User: The target is an SH3 domain-containing protein from Endozoicomonas: MKTVKVLEDYQASFPDPVTFNEGDNLTLGKSDEEFPGWIWVTVSSGKEGWAPLPLIRRLSQKQGTAIEDYTARELNIKAGEELKILRELNAWAWVENRVKESGWVPVSKLDQTSDTSFG

The starting binder is a nanobody, numbered sequentially along its chain: EVQLLESGGGLVQPGGSLRLSCAASGFELDGGYMSWVRQAPGKGPEWVSGITITSDKTYYADSVKGRFTISRDNSKNTLYLQMNSLRAEDTAVYYCAKPSPMAFSGFFAYRGQGTLVTVSS

Predicted structure:
């Protein structure tokens, strides 16, 4: 667990984040052509959004199951803010701010000049 | 190459209407999420509206709900924003955007050059 500073502001671009639980059936859409570690998913409630491929067991071209719980909730951040990085996945970091709010932010918005000892 | 081209902006009186268009090329509007974002002079970007392409679910910021309508025409590969009951506070450059799950594109993977909407009495 490490603390980093925010390099650039980031504001969430999708207001209704998809959420699923381990074992849920997922309908799979297209992978992003420029960001192939992400795939469009639809959950049983009808919510949809980008989800990381490593969290999905693909069963067919259009079907998969969730390997673990996931939410696409993002965190709005401002340059100079300090954040804890709790997890990194597909160039995104699950972070927590000083008031205990959490969400995904792009790794490129964070000062990555420090230790990256996790593989 | 992904390209987005906004049009339809202009000068309008308060209470008036405009319809913005966003012509997309280099990809098909056949999945994912598209949005409209606006930026007033000297302010940061503000999300306005979004649409999920497969299910046509629409989303609006509270400041525009009931006045703006997002839509699309897949046969023309085009996204629209119908803006009614315009107010001075709606004055901004409007961008359509293809948000990115990856960080290389800042706030969006792609946006166009924008179209200026000025609401002035």
């Amino acid at each position: 667990m490490k603390t980093v500073k925010v390099l650039e502001d980031y504001q969430a671009s999708f207001p209704d984040p998809v959420t699923f639980n381990e074992g849920d059936n997922l309908t799979l859409g297209k992978s992003d052509e420029e960001f192939p570690g992400w795939i469009w998913v639809t959950v049983s409630s009808g919510k949809e959004g980008w989800a990381p491929l490593p969290l999905i067991r693909r069963l067919s071209q259009k079907q998969g199951t969730a390997i673990e719980d996931y939410t696409a909730r993002e965190l709005n951040i401002k340059a100079g803010e300090e954040l804890k990085i709790l997890r990194e996945l597909n160039a995104w970091a699950w972070v927590e701010n000083r008031v205990k709010e959490s969400g995904w932010v792009p790794v490129s918005k964070l000062d990555q000049t420090s230790d990256t000892s996790f593989g | 190459e992904v390209q987005l081209l906004e049009s339809g902006g202009g000068l309008v009186q308060p209470g008036g209407s405009l319809r913005l268009s966003c012509a997309a090329s280099g990809f098909e509007l056949d999945g994912g999420y598209m949005s409209w974002v606006r930026q007033a002079p000297g302010k940061g970007p503000e999300w306005v509206s979004g649409i999920t392409i497969t299910s046509d679910k629409t989303y609006y910021a509270d400041s525009v709900k009931g006045r703006f309508t997002i839509s699309r025409d897949n046969s023309k590969n085009t996204l629209y924003l119908q803006m009614n009951s315009l107010r001075a506070e709606d004055t901004a450059v409007y961008y359509c955007a293809k948000p990115s799950p990856m960080a290389f594109s800042g706030f969006f993977a792609y946006r166009g050059q924008g179209t200026l909407v000025t609401v002035s009495s």

Reply: Every structure and every change in binding here is a prediction, not a measurement.

User: What happens to binding of the target when the binder carries G106R?

Reply: Binding probably deteriorates. Gly106, in the binder's CDR3 loop, has no steady contact with the target, and with arginine there the complex cannot be modelled reliably. The loop may need glycine's small size or flexibility, but the contacts do not settle that. The starting design remains the parent sequence, on which edits are made until a variant improves on it.

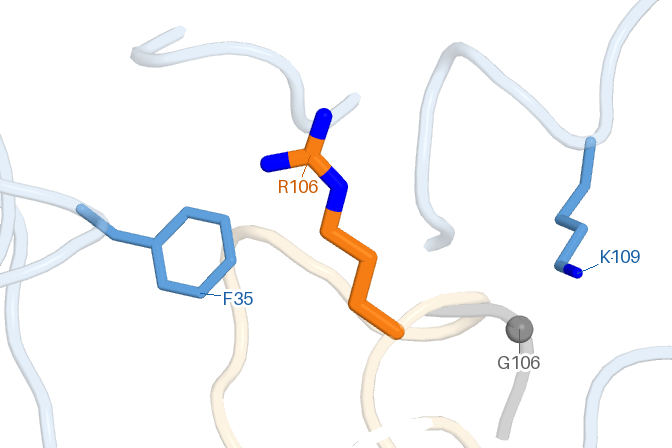
G106R laid onto the parent's pose, with the old residue gray, the new one orange and target Phe35 and Lys109 blue. Only one of the repeated predictions is pictured each time, with dashes for its possible hydrogen bonds; the text follows the consensus of the predictions, so the two can differ.

User: Would G32W with P101W hurt the binder's grip on the target?

Reply: Yes, it is predicted to weaken binding. In CDR1, Gly32 only grazes target Trp40 and Trp50. In CDR3, Pro101 nestles against target Phe35, Trp38 and Trp50, and its backbone hydrogen-bonds to Trp92. The variant has no dependable pose. Tryptophans may crowd this aromatic patch, though neither edit can be blamed alone.

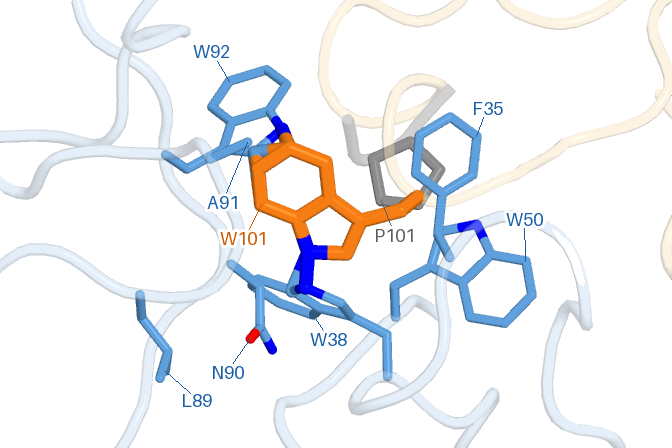
P101W among target Phe35, Trp38, Trp50 and Trp92.

User: Summarise the binding consequence of T52N with P101S.

Reply: Reduced binding is predicted. Thr52, in CDR2, rests against target Glu48 in the parent sequence, but the variant's placement is too uncertain to assign new contacts. Serine lacks the rigid ring that binder Pro101 lays against the target's aromatics, a plausible cost, although the asparagine may also contribute.

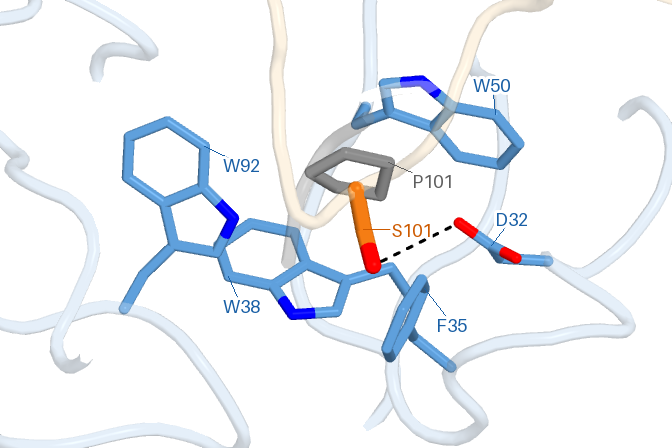
P101S beside target Asp32, Phe35, Trp38, Trp50 and Trp92.

User: Weaker or stronger: the binder with T52F and M102P?

Reply: Stronger, by prediction. Binder Phe52 keeps threonine's contact with target Glu48 and also reaches Phe14 and Trp40. In CDR3, Met102 lies against target Phe35 and Trp38, whereas Pro102 meets Trp38 and Trp92. The binder shifts, bringing its Phe107 onto target Trp92 and Pro106. Both new rings plausibly suit this aromatic surface, but their contributions cannot be separated. Both edits enter the parent sequence.

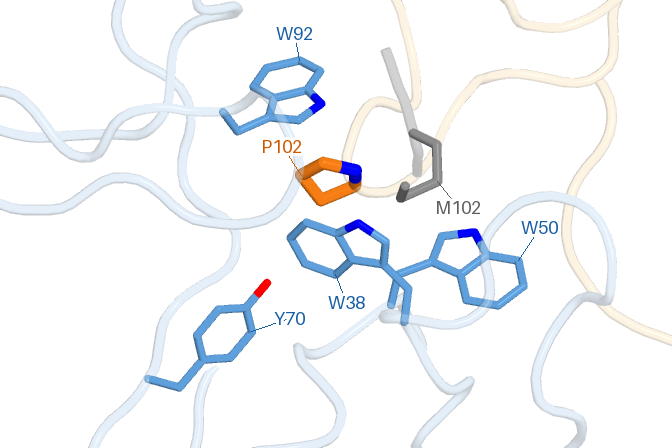
M102P near target Trp38, Trp50 and Trp92, with the old binder laid onto the new pose.

User: What happens when that binder carries P102L?

Reply: Binding probably deteriorates, so proline stays. Leucine keeps the contact with target Trp38 but trades Trp92 for Phe35 and Asn90. Neighbouring contacts rearrange, and binder Lys98 loses its salt bridge to target Asp32. Proline's constrained backbone may hold the loop in a better-fitting shape.

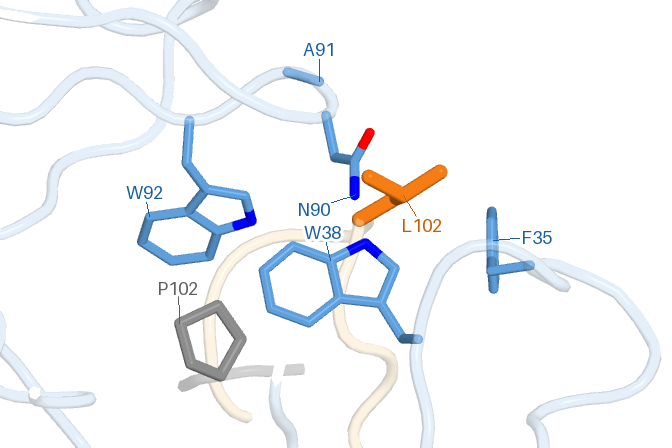
P102L near target Phe35, Trp38, Asn90 and Trp92, with the old binder laid onto the new pose.

User: Would F108E hurt the binder's grip?

Reply: No, it is expected to improve it. Phe108, in CDR3, has no consistent partner, while glutamate lies against target Pro106, hydrogen-bonds to Ser108 and forms a salt bridge with Lys109. Binder Lys57 also pairs with target Glu48, although binder Phe107 leaves target Trp92 and Pro106. An acid appears to suit this polar edge of the site, and F108E joins the parent sequence.

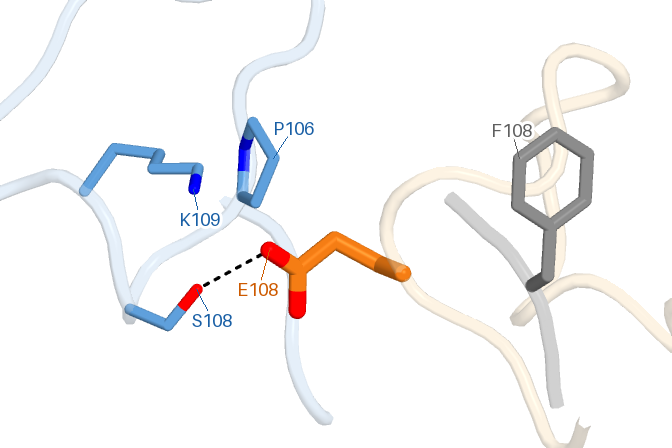
F108E with target Pro106, Ser108 and Lys109.

User: Sum up what G32Y with F104L does to binding.

Reply: Predicted binding is reduced. Binder Tyr32 merely brushes target Asp32 and Glu33, much as glycine brushes Trp40 and Trp50. In CDR3, Phe104 sits against target Phe14 and Trp40; leucine keeps Phe14 and gains a backbone hydrogen bond to Glu74, but lets go of Trp40. Lost aromatic packing may matter, though this step does not isolate it.

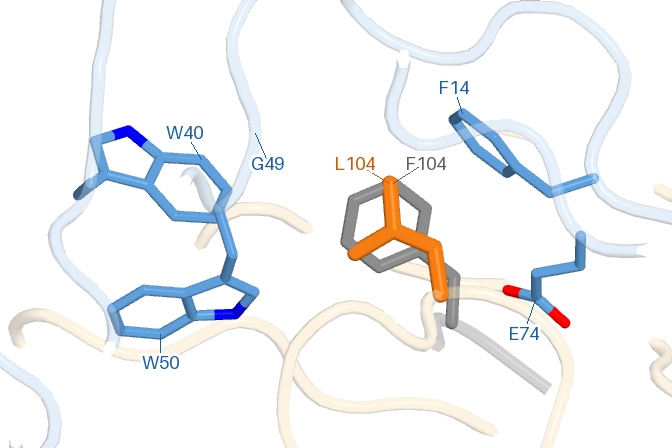
F104L beside target Phe14, Trp40, Trp50 and Glu74.

User: Weaker or stronger with Y33K and P101L?

Reply: Far weaker, in the prediction. The edits remove CDR1's Tyr33, which leans on target Trp40, and the proline seated among target Asp32, Phe35, Trp38 and Trp50. No trustworthy pose emerges. A charge beside a hydrophobic surface, a looser CDR3, or both could be responsible.

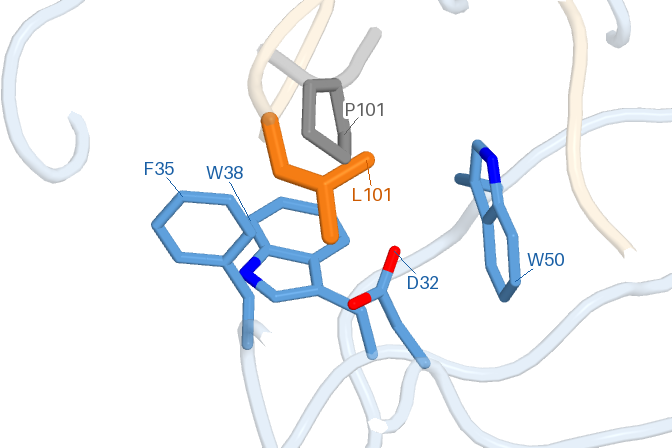
P101L among target Asp32, Phe35, Trp38 and Trp50.

User: What happens to binding with E108L?

Reply: It probably deteriorates. Leucine still touches target Pro106, but cannot make glutamate's hydrogen bond to Ser108 or its salt bridge to Lys109. Binder Lys57 also loses its pairing with target Glu48. Since phenylalanine and leucine both trail glutamate, polar contacts seem to be what this position offers.

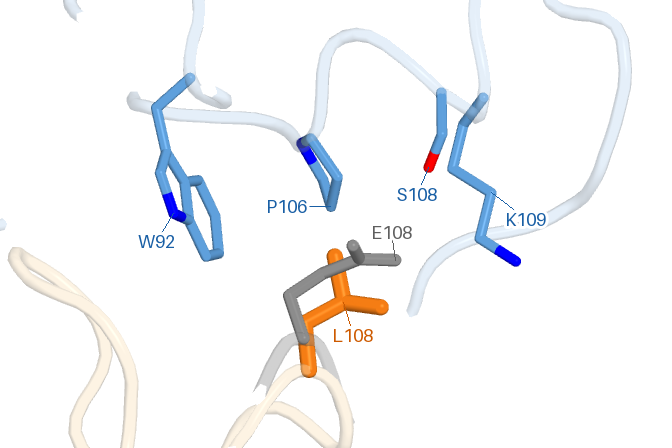
E108L near target Trp92, Pro106, Ser108 and Lys109.

User: Would D30Y loosen the binder's hold?

Reply: Yes, binding should weaken. Asp30, in CDR1, forms a salt bridge with target Lys30, whereas tyrosine only rests against it. The bridge from binder Lys57 to target Glu48 also goes. New hydrogen bonds from binder Ser105 and Tyr110 apparently do not make up for the lost charge pairing.

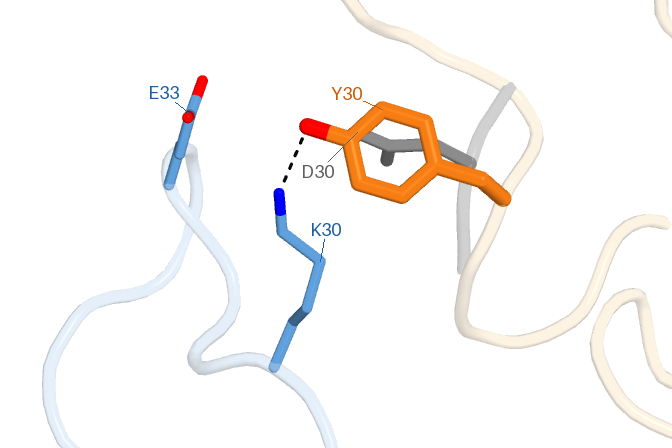
D30Y beside target Lys30 and Glu33.

User: Summarise the binding consequence of F107D.

Reply: Essentially unaltered binding is predicted. Phe107, in CDR3, skims target Tyr10 and Gln11. Aspartate settles against Tyr10, while binder Glu108 loses its salt bridge to target Lys109. Gains and losses may cancel, and the parent sequence keeps phenylalanine.

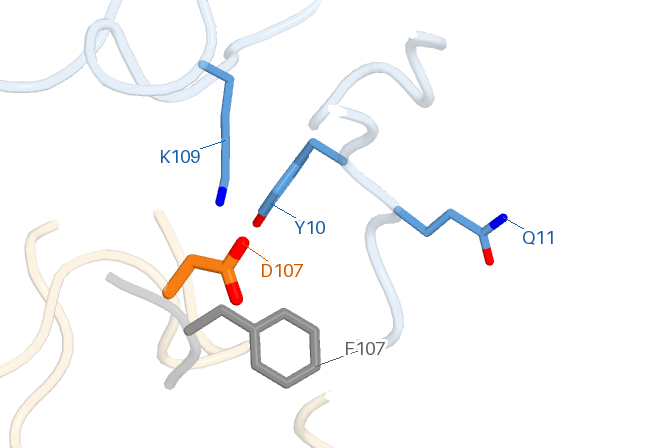
F107D with target Tyr10, Gln11 and Lys109.

User: Weaker or stronger: the binder with K57N and E108Y?

Reply: Weaker, as modelled. Lys57, in CDR2, hydrogen-bonds to the backbone of target Gly46 and pairs with Glu48, which the shorter, neutral asparagine hardly reaches. Binder Tyr108 holds none of glutamate's contacts with target Pro106, Ser108 and Lys109. Each edit removes a charged partner, so either could explain the decline.

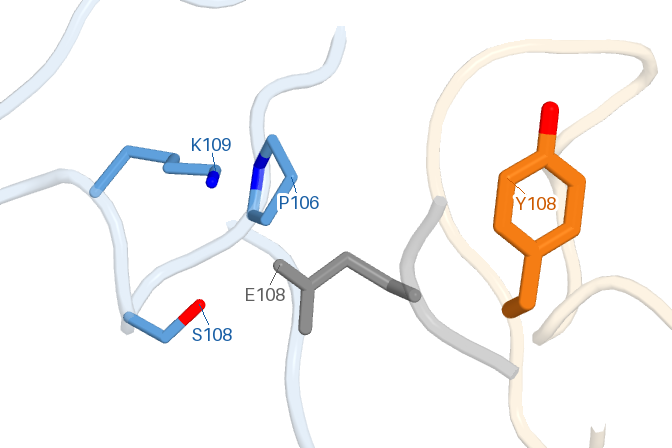
E108Y near target Pro106, Ser108 and Lys109.

User: What happens when the binder carries G31D and S100T?

Reply: Binding probably improves. In CDR1, Gly31 scarcely meets target Lys30, but Asp31 forms a salt bridge with it, taking over from binder Asp30. In CDR3, Thr100 keeps serine's contact with target Phe35 and drops its hydrogen bond to Trp92. Further along, binder Phe104 gains target Trp50, and binder Ser105 hydrogen-bonds to the backbone of target Ser13 and Phe14. The benefit may lie in a better-seated loop, though neither edit can claim it alone. Both pass into the parent sequence.

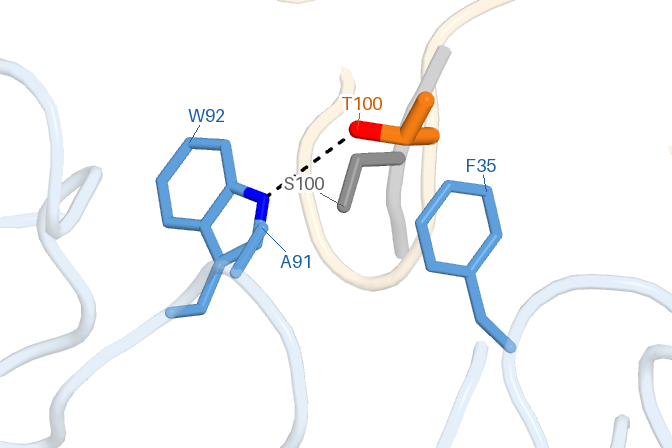
S100T beside target Phe35, Ala91 and Trp92.

User: Would G32E with F52Y hurt the grip?

Reply: Yes, it is predicted to weaken binding greatly. Binder Glu32 finds no stable partner where glycine lightly touches target Trp40. Binder Tyr52 retains target Trp40 and Glu48 and hydrogen-bonds to the latter's backbone, but loses Phe14. Binder Tyr33 also leaves that ring, and binder Tyr59 parts from target Asp16. The added hydroxyl, the added acid or both may disturb the packing.

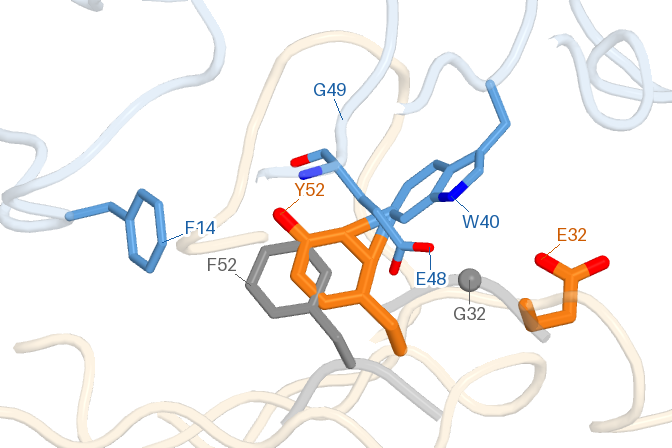
F52Y and G32E with target Phe14, Trp40, Glu48 and Gly49.

User: Sum up the effect of F104L by itself.

Reply: Greatly reduced binding is expected. Binder Phe104 now fits against target Phe14, Trp40, Gly49 and Trp50. Leucine preserves only the Phe14 contact and the backbone hydrogen bond to target Glu74. With the edit isolated, this step suggests that being hydrophobic is not enough: the pocket seems to need a broad, flat ring.

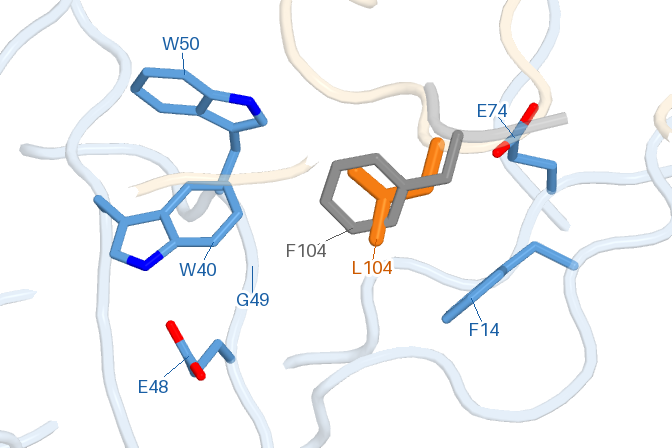
F104L among target Phe14, Trp40, Gly49, Trp50 and Glu74.

User: Weaker or stronger: P102L on the current parent sequence?

Reply: Much weaker, by prediction. Binder Pro102 now lies against target Trp38, Trp92 and Trp104, while leucine meets Phe35 and Trp38. The binder moves: its Tyr33 gains contacts around target Ser13, but its Trp47 and Tyr59 come off target Phe14. Like methionine earlier, leucine misses Trp92, which suggests that compact proline seats the loop better.

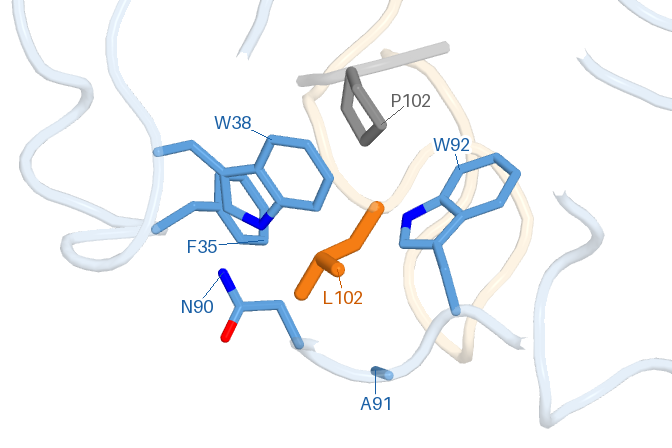
P102L beside target Phe35, Trp38 and Trp92, with the old binder laid onto the new pose.

User: What happens when P102L comes with A103S?

Reply: Binding probably deteriorates sharply. Binder Leu102 touches only target Phe35, giving up proline's tryptophan contacts. Its CDR3 neighbour Ala103 sits against target Glu74 and Trp92, whereas serine just grazes Trp92. P102L is already very costly alone, so serine's share is unclear, but it offers no rescue.

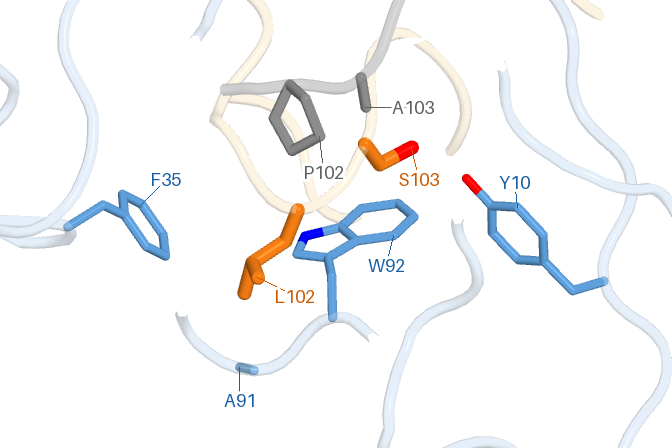
P102L and A103S near target Tyr10, Phe35 and Trp92, with the old binder laid onto the new pose.

User: Would G32Y with F52S hurt the binder's grip?

Reply: Yes, predicted binding falls steeply. Binder Ser52 hydrogen-bonds to target Glu48 but abandons phenylalanine's packing with Phe14 and Trp40. Binder Tyr32 swaps glycine's glancing contact with target Trp40 for faint ones with Asp32, Glu33 and Trp50. Binder Ile53 picks up target Trp40 and Trp50, seemingly without compensating. The missing ring is a likely cause, though G32Y may add to it.

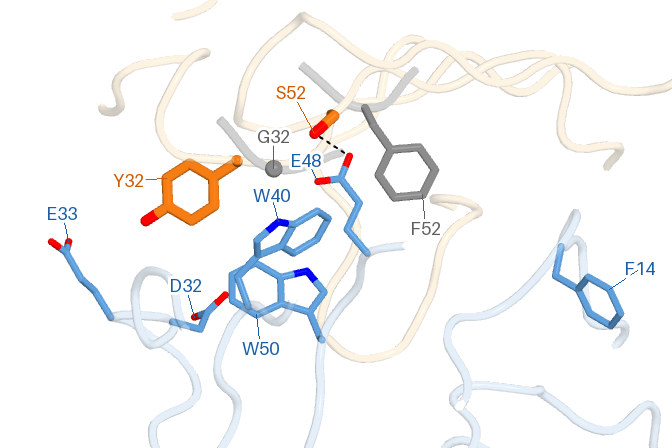
F52S and G32Y with target Phe14, Asp32, Trp40, Glu48 and Trp50.

User: Which design comes out best overall?

Reply: The one carrying G31D, T52F, S100T, M102P and F108E, predicted to bind far better than the start: EVQLLESGGGLVQPGGSLRLSCAASGFELDDGYMSWVRQAPGKGPEWVSGIFITSDKTYYADSVKGRFTISRDNSKNTLYLQMNSLRAEDTAVYYCAKPTPPAFSGFEAYRGQGTLVTVSS

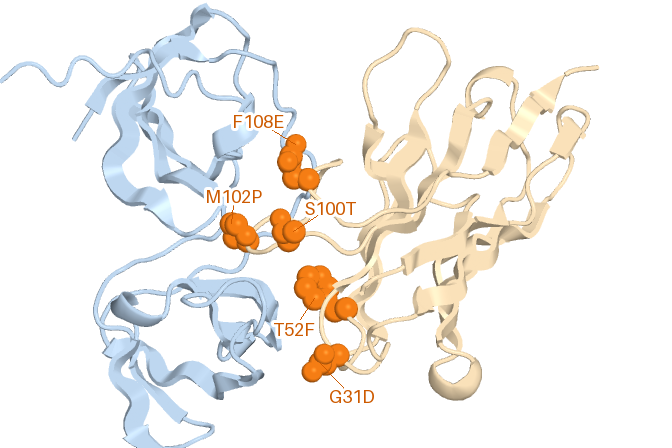
The final complex, with the target pale blue, the binder pale orange and side chains that differ from the start as orange spheres.

User: What does this target want from a binder?

Reply: The predictions favor rings against its aromatic surface. Binder Phe52 and Phe104 both cover target Phe14 and Trp40, with binder Tyr33, Trp47 and Tyr59 also gathered around Phe14. Binder Pro101 and Pro102 fit the patch around target Trp38 and Trp92, flanked by the small Thr100 and Ala103.

Around that core, they favor matched polar groups: acids at binder positions 31 and 108 facing target Lys30 and Lys109, and hydrogen bonds from binder Ser55, Tyr59, Ser105 and Tyr110 to the target's acidic residues. Binder position 107 appears more tolerant.

They disfavor leucine at binder positions 102 and 104, hydrophobic residues at 108, tyrosine at 30 and arginine at 106. Variants that replace binder Pro101 or Phe52, or enlarge Gly32, also fare worse, although those edits appear only in pairs, so their individual costs are less certain.